The antibody Fv described here covers a mixed surface on an archaeal GYD family protein: a helix rich in lysine and glutamate, the loop that follows it, and a strand carrying hydrophobic side chains.

Target sequence: MPIYILATKLQNPDLVEKRKKQGEKYLELVKEKVPNIKWIAHYAILGPYDFLDIFEAKNEIEAAKVSLLSRAAEATFAESWTAIPYTDFLKLVEDLK

Starting design: VH: QVQLQESGPGLVKPSETLSLTCTVSGFSVSDYQLHWVRQAPGKGLEWLGVIDTDGWPRYNTPFTSRLTISVDTSKNQFSLKLSSVTAADTAVYYCARNDFYGFDHWGQGTLVTVSS VL: EIVLTQSPDFQSVTPKEKVTITCRASQSVWSFLHWYQQKPDQSPKLLIKHASELISGIPSRFSGSGSGTDFTLTINSLEAEDAATYYCQQELFHPWTFGQGTKLEIK

Predicted starting complex, target first:
């Protein structure tokens, strides 16, 4: 199953209580509007982005819905990456030989 | 009235395939995410997997190589197949429906014993 | 995967007492945590969804609270029929997981 990583950045991370409400609402909307994605992990990260979400989705259209919903939860930047598990990457390399 | 009912053999030999069917009424299998959960005797609940409204299955990590969940919309049923069973797979197997938040309806459960 | 740790594993309680069961998640599951009651030889029954929302038909002596990693199921004025095993379950990150269970017995 395709794995996607959504990296997001919030404009104002200092509003802790507002951020908790917005995050909860975002997760509820994803569960209701994109019910067939499978969340794997959610991290706060120490880089150019603030959060990193790892999930499985059927295709890029489903992943795009998650990205659009993150903007309703005040993400000012969102970037979506496809990810290949390392063991599958090794099989891919072998197949190209 | 929403109902789920498990059916299948209660005894399965080691190394064979455990096969169960959940028959539902009061709703369509195509409208809900449908789950299998099991409980070994005297133990807790273990989530096995789900089949989504679009027919896409997901399995708990230990079962990804052995478990198949499928749906038959014409019979309003969904099923579980667990291959290469051992005594550790002896459990009560439940089918359950999820309505956004939690398993709101469960079957009565069926005991499957794996024994020679 | 998210590990849910319940406390206590077992409790013997007197009727009409207040009972508190805790569930701790190994990482935040926000409010996507549910509680089930399972009586001997019965299927689990959903008691509380989304951390604190009482299911229709469940007695008001049951309540839930918490968010993030720490959750509590409370039974105010325990009744004999509440003797059961209670499970928490997280529904945010796959794979979905259950707590190990808390068995309540009546003295």

Binder residues are marked HC (heavy chain) or LC (light chain), and unmarked residues are the target's. Numbering runs sequentially along each chain. All structures and outcomes are computed predictions, not laboratory measurements.

The first variant combines HC T53L and LC W96S. HC Thr53 hydrogen-bonds to Asn36, and LC Trp96 grazes Lys31. The predicted direction for binding is sharply downward, so the start remains the running best. No reliable binding arrangement emerges. Leucine cannot supply threonine's hydrogen bond, though either mutation could be responsible.

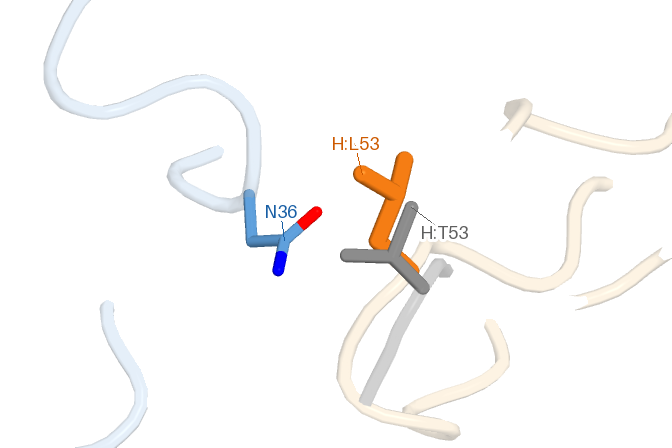
HC T53L near Asn36, overlaid on the earlier pose, with the old side chain gray, the new one orange and the target blue. Dashes in these pictures mark polar contacts in a single prediction; the text follows the consensus of the predictions, so the two can differ.

Next come HC R58S and HC Y101H. HC Arg58 lies against Met1 and Lys38 and forms a salt bridge with Glu56, while HC Tyr101 rests on Lys31. So edited, the binder is expected to bind more strongly, and it becomes the running best. HC Ser58 keeps only the Lys38 contact, and HC His101 has no lasting partner. New contacts elsewhere, including HC Phe100 against Pro35, may offset the losses, but do not clearly explain the gain.

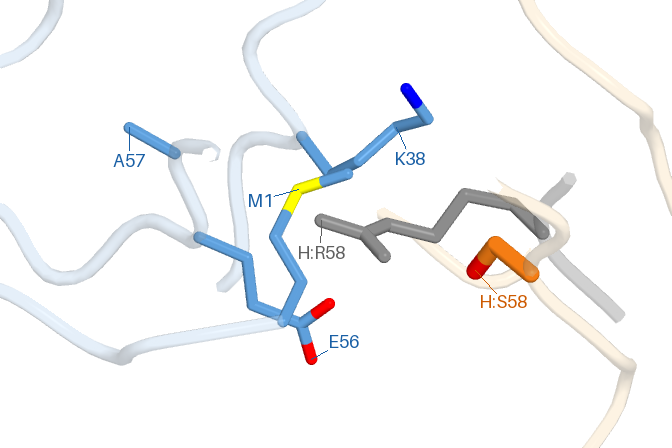
HC R58S with Met1, Lys38, Glu56 and Ala57.

HC W56D, HC H101Y and LC E91D are added to this design. HC Trp56 covers Met1 and Lys58, HC His101 is unengaged, and LC Glu91 holds Lys31 by a salt bridge and a backbone hydrogen bond. The trio is a predicted gain for binding and is carried forward. LC Asp91 keeps both bonds, HC Asp56 and HC Tyr101 make only glancing contacts, and HC Phe100 shifts from Pro35 to Lys31 and Glu32. The shorter LC acid may help the helix seat, although its effect is not isolated.

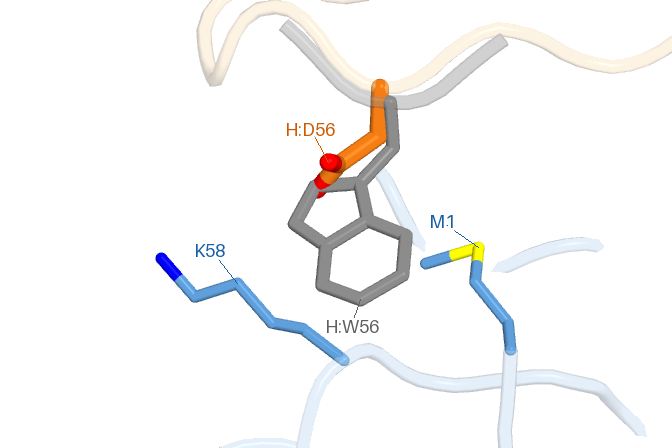
HC W56D beside Met1 and Lys58.

Another variant carries HC Q33T, LC W30H and LC L92F. HC Gln33 hydrogen-bonds to Asn36 and the Pro35 backbone, LC Trp30 lies across Gly23, Glu24 and Leu27, and LC Leu92 touches Leu27 and Trp39. Modeling suggests a large loss of affinity, with no dependable placement on the target. Threonine may be too short to reach the loop, and the new rings may fit poorly around Leu27.

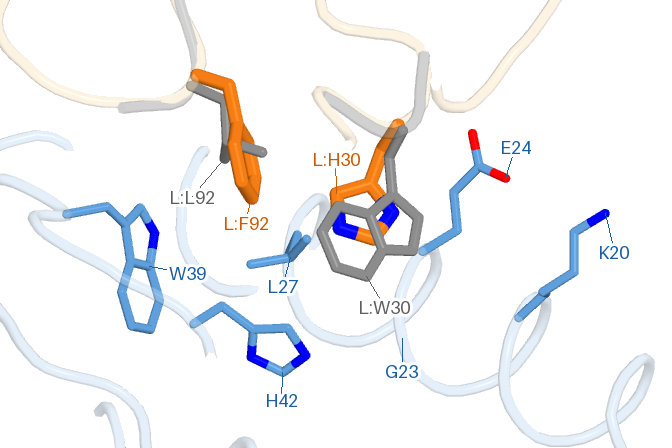
LC W30H and LC L92F overlaid on the earlier pose, near Glu24, Leu27 and Trp39.

HC T53Y and LC W30Y replace a hydrogen-bond partner of Asn36 and the indole lying on the helix. Placed in the running best, they seem unfavorable to predicted binding. LC Tyr30 keeps the same three helix contacts, but HC Tyr53 only brushes Pro35, and both it and HC Gln33 lose their bonds to Asn36. The bulky ring probably disturbs this polar cluster.

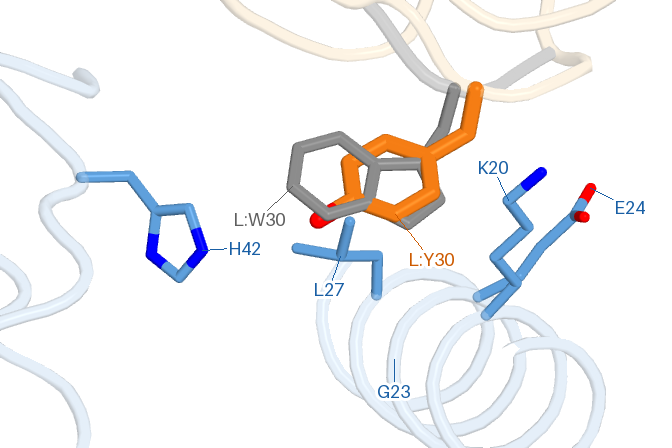
LC W30Y against Gly23, Glu24 and Leu27.

LC W30Y is also tried with HC Q33Y and HC D52S, altering that helix contact along with two neighbors of Asn36. Predicted binding moves steeply downward, and the complex is poorly defined. Since the previous variant shares LC W30Y and suffers less, the changes around Asn36 are the likelier cause of the extra loss.

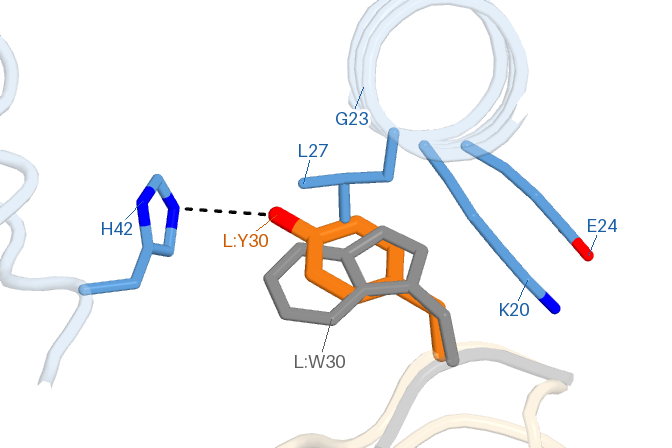
LC W30Y among Lys20, Glu24, Leu27 and His42.

HC Y101K and LC L92D change a tyrosine that skims Glu28 and Lys31 and a leucine that sits on Leu27 and Trp39. With these mutations, the binder is expected to bind far less strongly. It finds no convincing orientation. Burying a carboxylate against hydrophobic side chains is costly and may contribute.

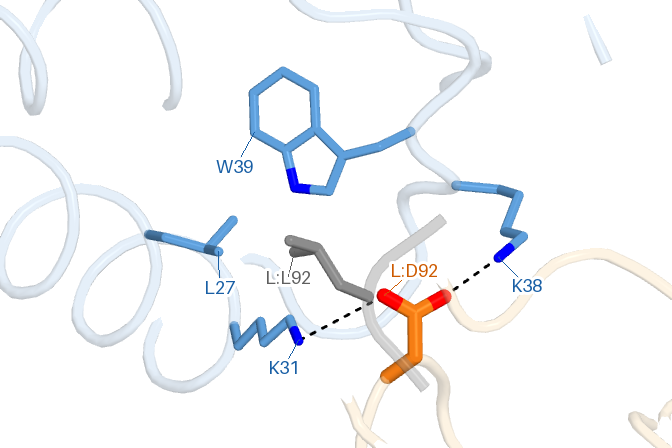
LC L92D with Leu27, Lys31, Lys38 and Trp39.

LC F32S and LC D91S put serines in place of a ring spanning Leu27, Glu28 and Lys31 and an acid paired with Lys31. This is a large predicted loss for binding. The new contacts cannot be assigned, but serine offers neither a broad surface nor a charge, so Lys31 presumably loses two partners at once.

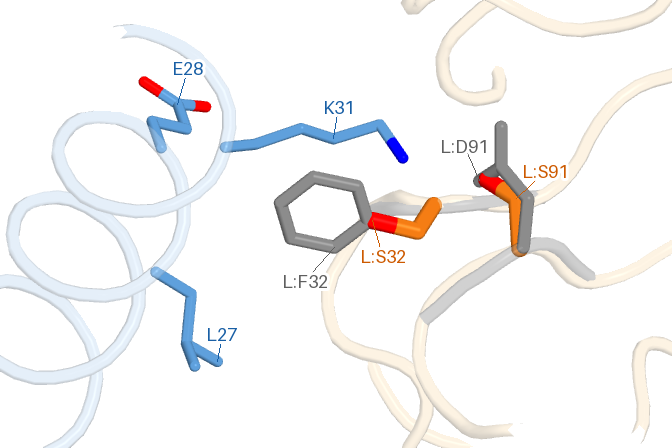
LC F32S and LC D91S overlaid on the earlier pose, by Leu27, Glu28 and Lys31.

HC D56W and HC S58T act on an aspartate that grazes Lys58 and a serine that touches Lys38. Modeling suggests that the binder gains affinity, and both mutations enter the running best. The restored HC Trp56 rests on Met1, and HC Thr58 lightly meets Met1 and Lys38. HC Tyr101 gains a hydrogen bond to Glu28, while LC Asp91 loses its bonds to Lys31. Covering Met1 may help, yet an earlier variant improved while removing this tryptophan, so its value may depend on its neighbors.

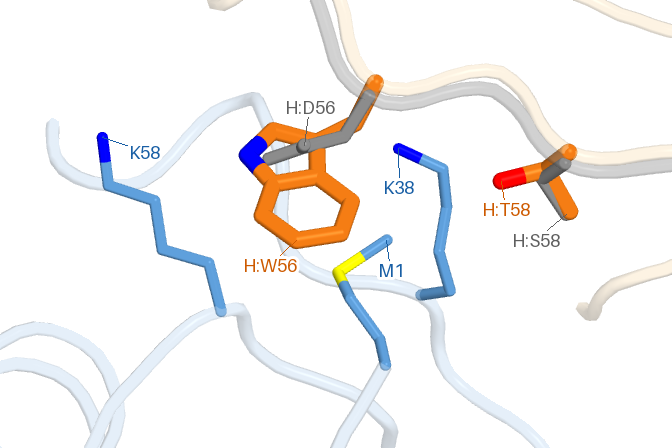
HC D56W and HC S58T with Met1, Lys38 and Lys58.

HC D52T, HC W56R and LC H94S follow. HC Asp52 touches Asn36 and pairs with Lys38, HC Trp56 covers Met1, and LC His94 leans on Lys38 while bonding backbone to backbone with Trp39. The set appears highly unfavorable to computed binding and yields no trustworthy complex. Removing an acid and adding arginine near two target lysines plausibly spoils the charge match.

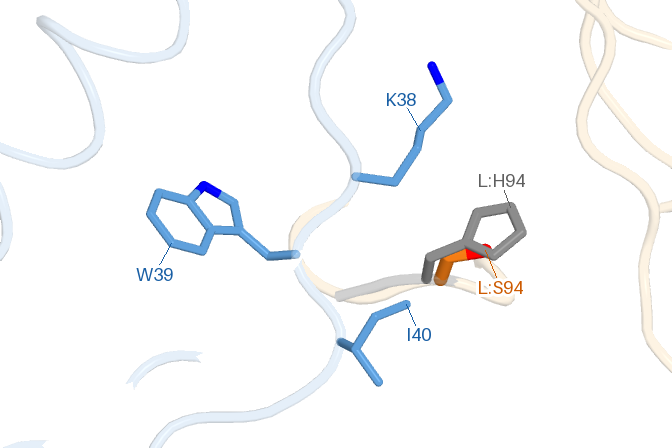
LC H94S overlaid on the earlier pose, beside Lys38, Trp39 and Ile40.

HC D52N and HC N98Q alter the same partner of Lys38 and an asparagine at the fringe of Lys31. The predicted direction is strongly downward. HC Asn52 hydrogen-bonds to Asn36, but the Lys38 salt bridge disappears, as do the bonds from HC Gln33 and HC Thr53 to Asn36. HC Gln98 stays peripheral, which suggests that the lost charge matters more.

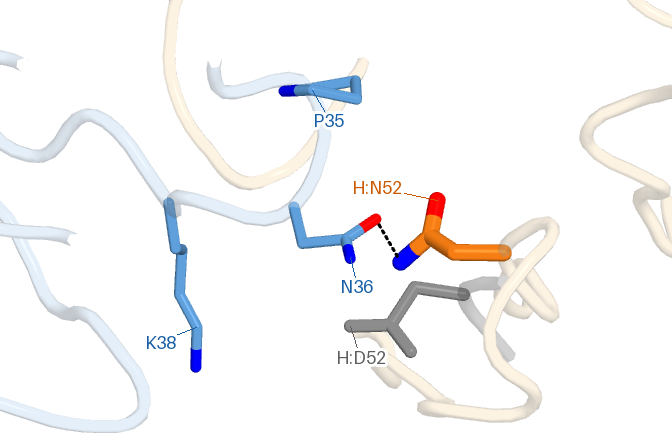
HC D52N with Pro35, Asn36 and Lys38.

HC T53A and LC S31I replace two small polar residues, the first bonded to Asn36 and the second making a backbone hydrogen bond with Glu24. The edited binder is expected to bind much more weakly, and its position is uncertain. Alanine lacks the hydroxyl for Asn36, as leucine did, and isoleucine may crowd the acidic face of the helix.

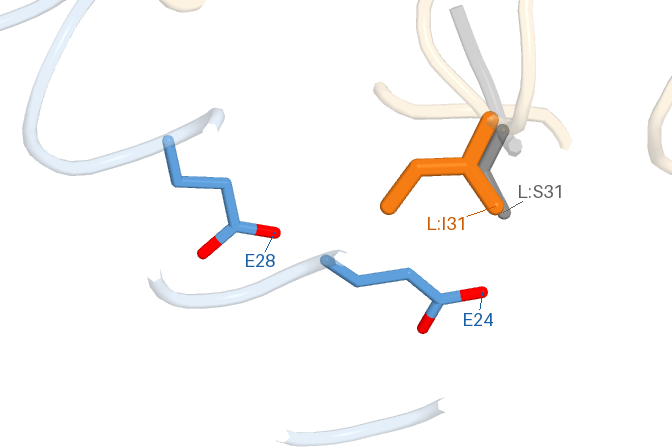
LC S31I near Glu24 and Glu28.

HC T58V and LC F32L change a threonine in light contact with Met1 and Lys38 and the ring over Leu27, Glu28 and Lys31. The pair amounts to a heavy predicted loss, with no settled binding mode. Leucine may be unable to reproduce the ring's flat surface, though the missing HC hydroxyl could also count.

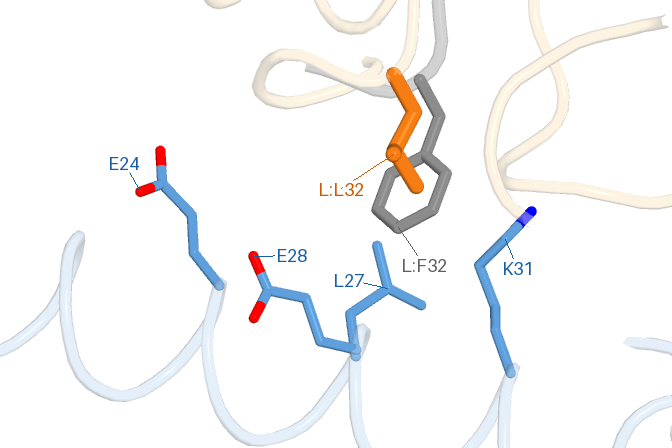
LC F32L with Glu24, Leu27, Glu28 and Lys31.

HC Y101K returns alongside LC F93L. HC Tyr101 now bonds to Glu28, and LC Phe93 spans Trp39, Ile40, Ala41 and His42. Modeling suggests that affinity falls greatly. HC Lys101 finds no stable partner despite the nearby glutamates, and LC Leu93 no longer reaches His42. The grip probably loosens on both helix and strand.

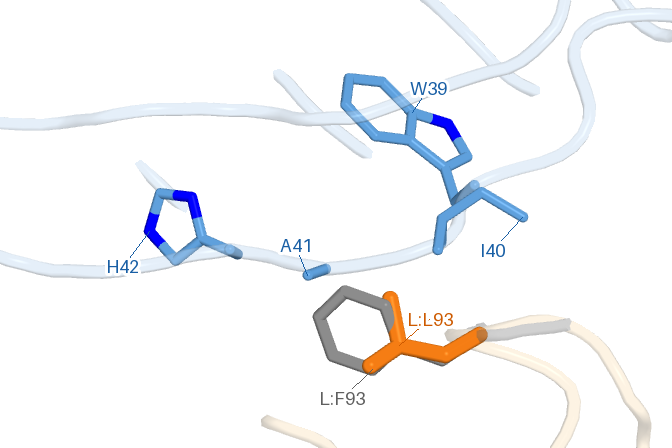
LC F93L along Trp39, Ile40, Ala41 and His42.

LC W30F, LC L92I and LC F93L exchange three hydrophobic residues for others. The originals together cover Glu24, Leu27 and the strand from Trp39 to His42. In the running best, the exchanges seem very unfavorable to modeled binding, and no clear docking results. Size and shape apparently matter here beyond hydrophobicity.

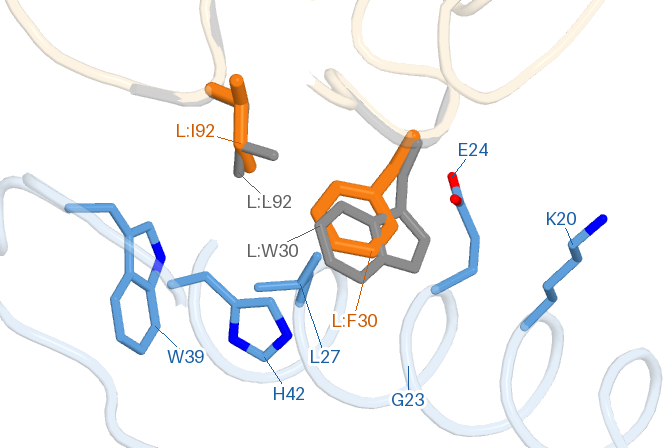
LC W30F and LC L92I overlaid on the earlier pose, near Leu27, Trp39 and His42.

HC F100E and LC W30N replace a ring on Lys31 and Glu32 and another on Glu24, Leu27 and His42. Predicted binding moves downward. HC Glu100 still touches Glu32 but brings its charge close to that residue and Glu28, while LC Asn30 only skims the helix. Repulsion and reduced packing are both likely costs.

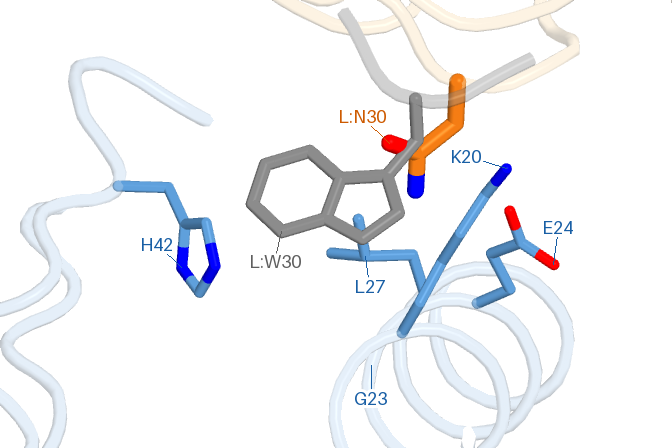
LC W30N beside Gly23, Glu24 and Leu27.

LC F32R and LC F93Y change the phenylalanines that lie on the helix and the strand, respectively. With both mutations, the binder is expected to bind far less strongly, and its contacts cannot be resolved. Arginine may be repelled by Lys31, and the added hydroxyl may sit poorly against the strand.

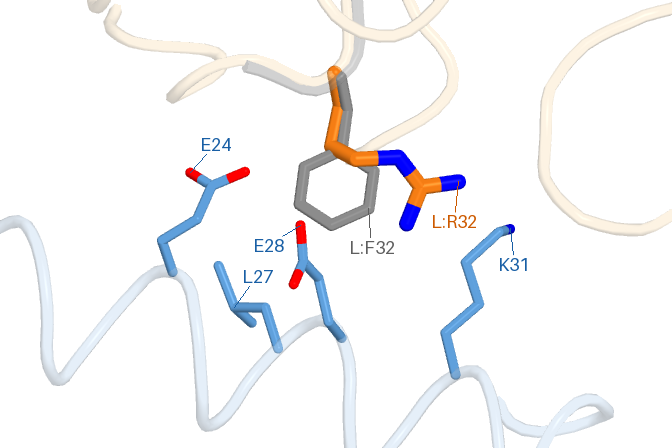
LC F32R overlaid on the earlier pose, with Glu24, Leu27, Glu28 and Lys31.

The best design overall is the one formed by HC D56W and HC S58T: VH: QVQLQESGPGLVKPSETLSLTCTVSGFSVSDYQLHWVRQAPGKGLEWLGVIDTDGWPTYNTPFTSRLTISVDTSKNQFSLKLSSVTAADTAVYYCARNDFYGFDHWGQGTLVTVSS VL: EIVLTQSPDFQSVTPKEKVTITCRASQSVWSFLHWYQQKPDQSPKLLIKHASELISGIPSRFSGSGSGTDFTLTINSLEAEDAATYYCQQDLFHPWTFGQGTKLEIK

Because HC Trp56 and HC Tyr101 are restored along the way, it differs from the start only by HC R58T and LC E91D. It is predicted to bind far better than the start, with moderate confidence in the modeled interface.

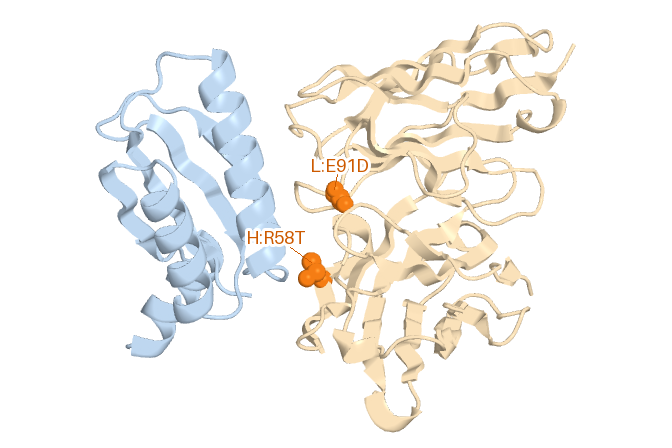
The whole final complex, with the target pale blue, the binder pale orange, and HC R58T and LC E91D as orange spheres.

For this target, the predictions favor shaped hydrophobic side chains over the helix and strand: LC Trp30, LC Phe32 and LC Leu92 around Leu27, LC Phe93 along Trp39 to His42, and HC Phe100 on Lys31 and Glu32. They favor hydrogen-bond partners at Asn36, notably HC Gln33 and HC Thr53, with the acids HC Asp52 and HC Asp54 facing Lys38 and Lys58. HC Tyr101 and LC His50 bond to the helix glutamates, LC His94 pairs with the strand backbone, and HC Trp56 covers Met1. The shorter HC Thr58 and LC Asp91 accompany the gains, although neither is tested alone.

The predictions disfavor shrinking the LC aromatic rings, disturbing the Asn36 cluster, neutralizing HC Asp52, and placing charges on the hydrophobic patch or beside like charges. Since every variant changes several residues, each of these preferences remains an inference.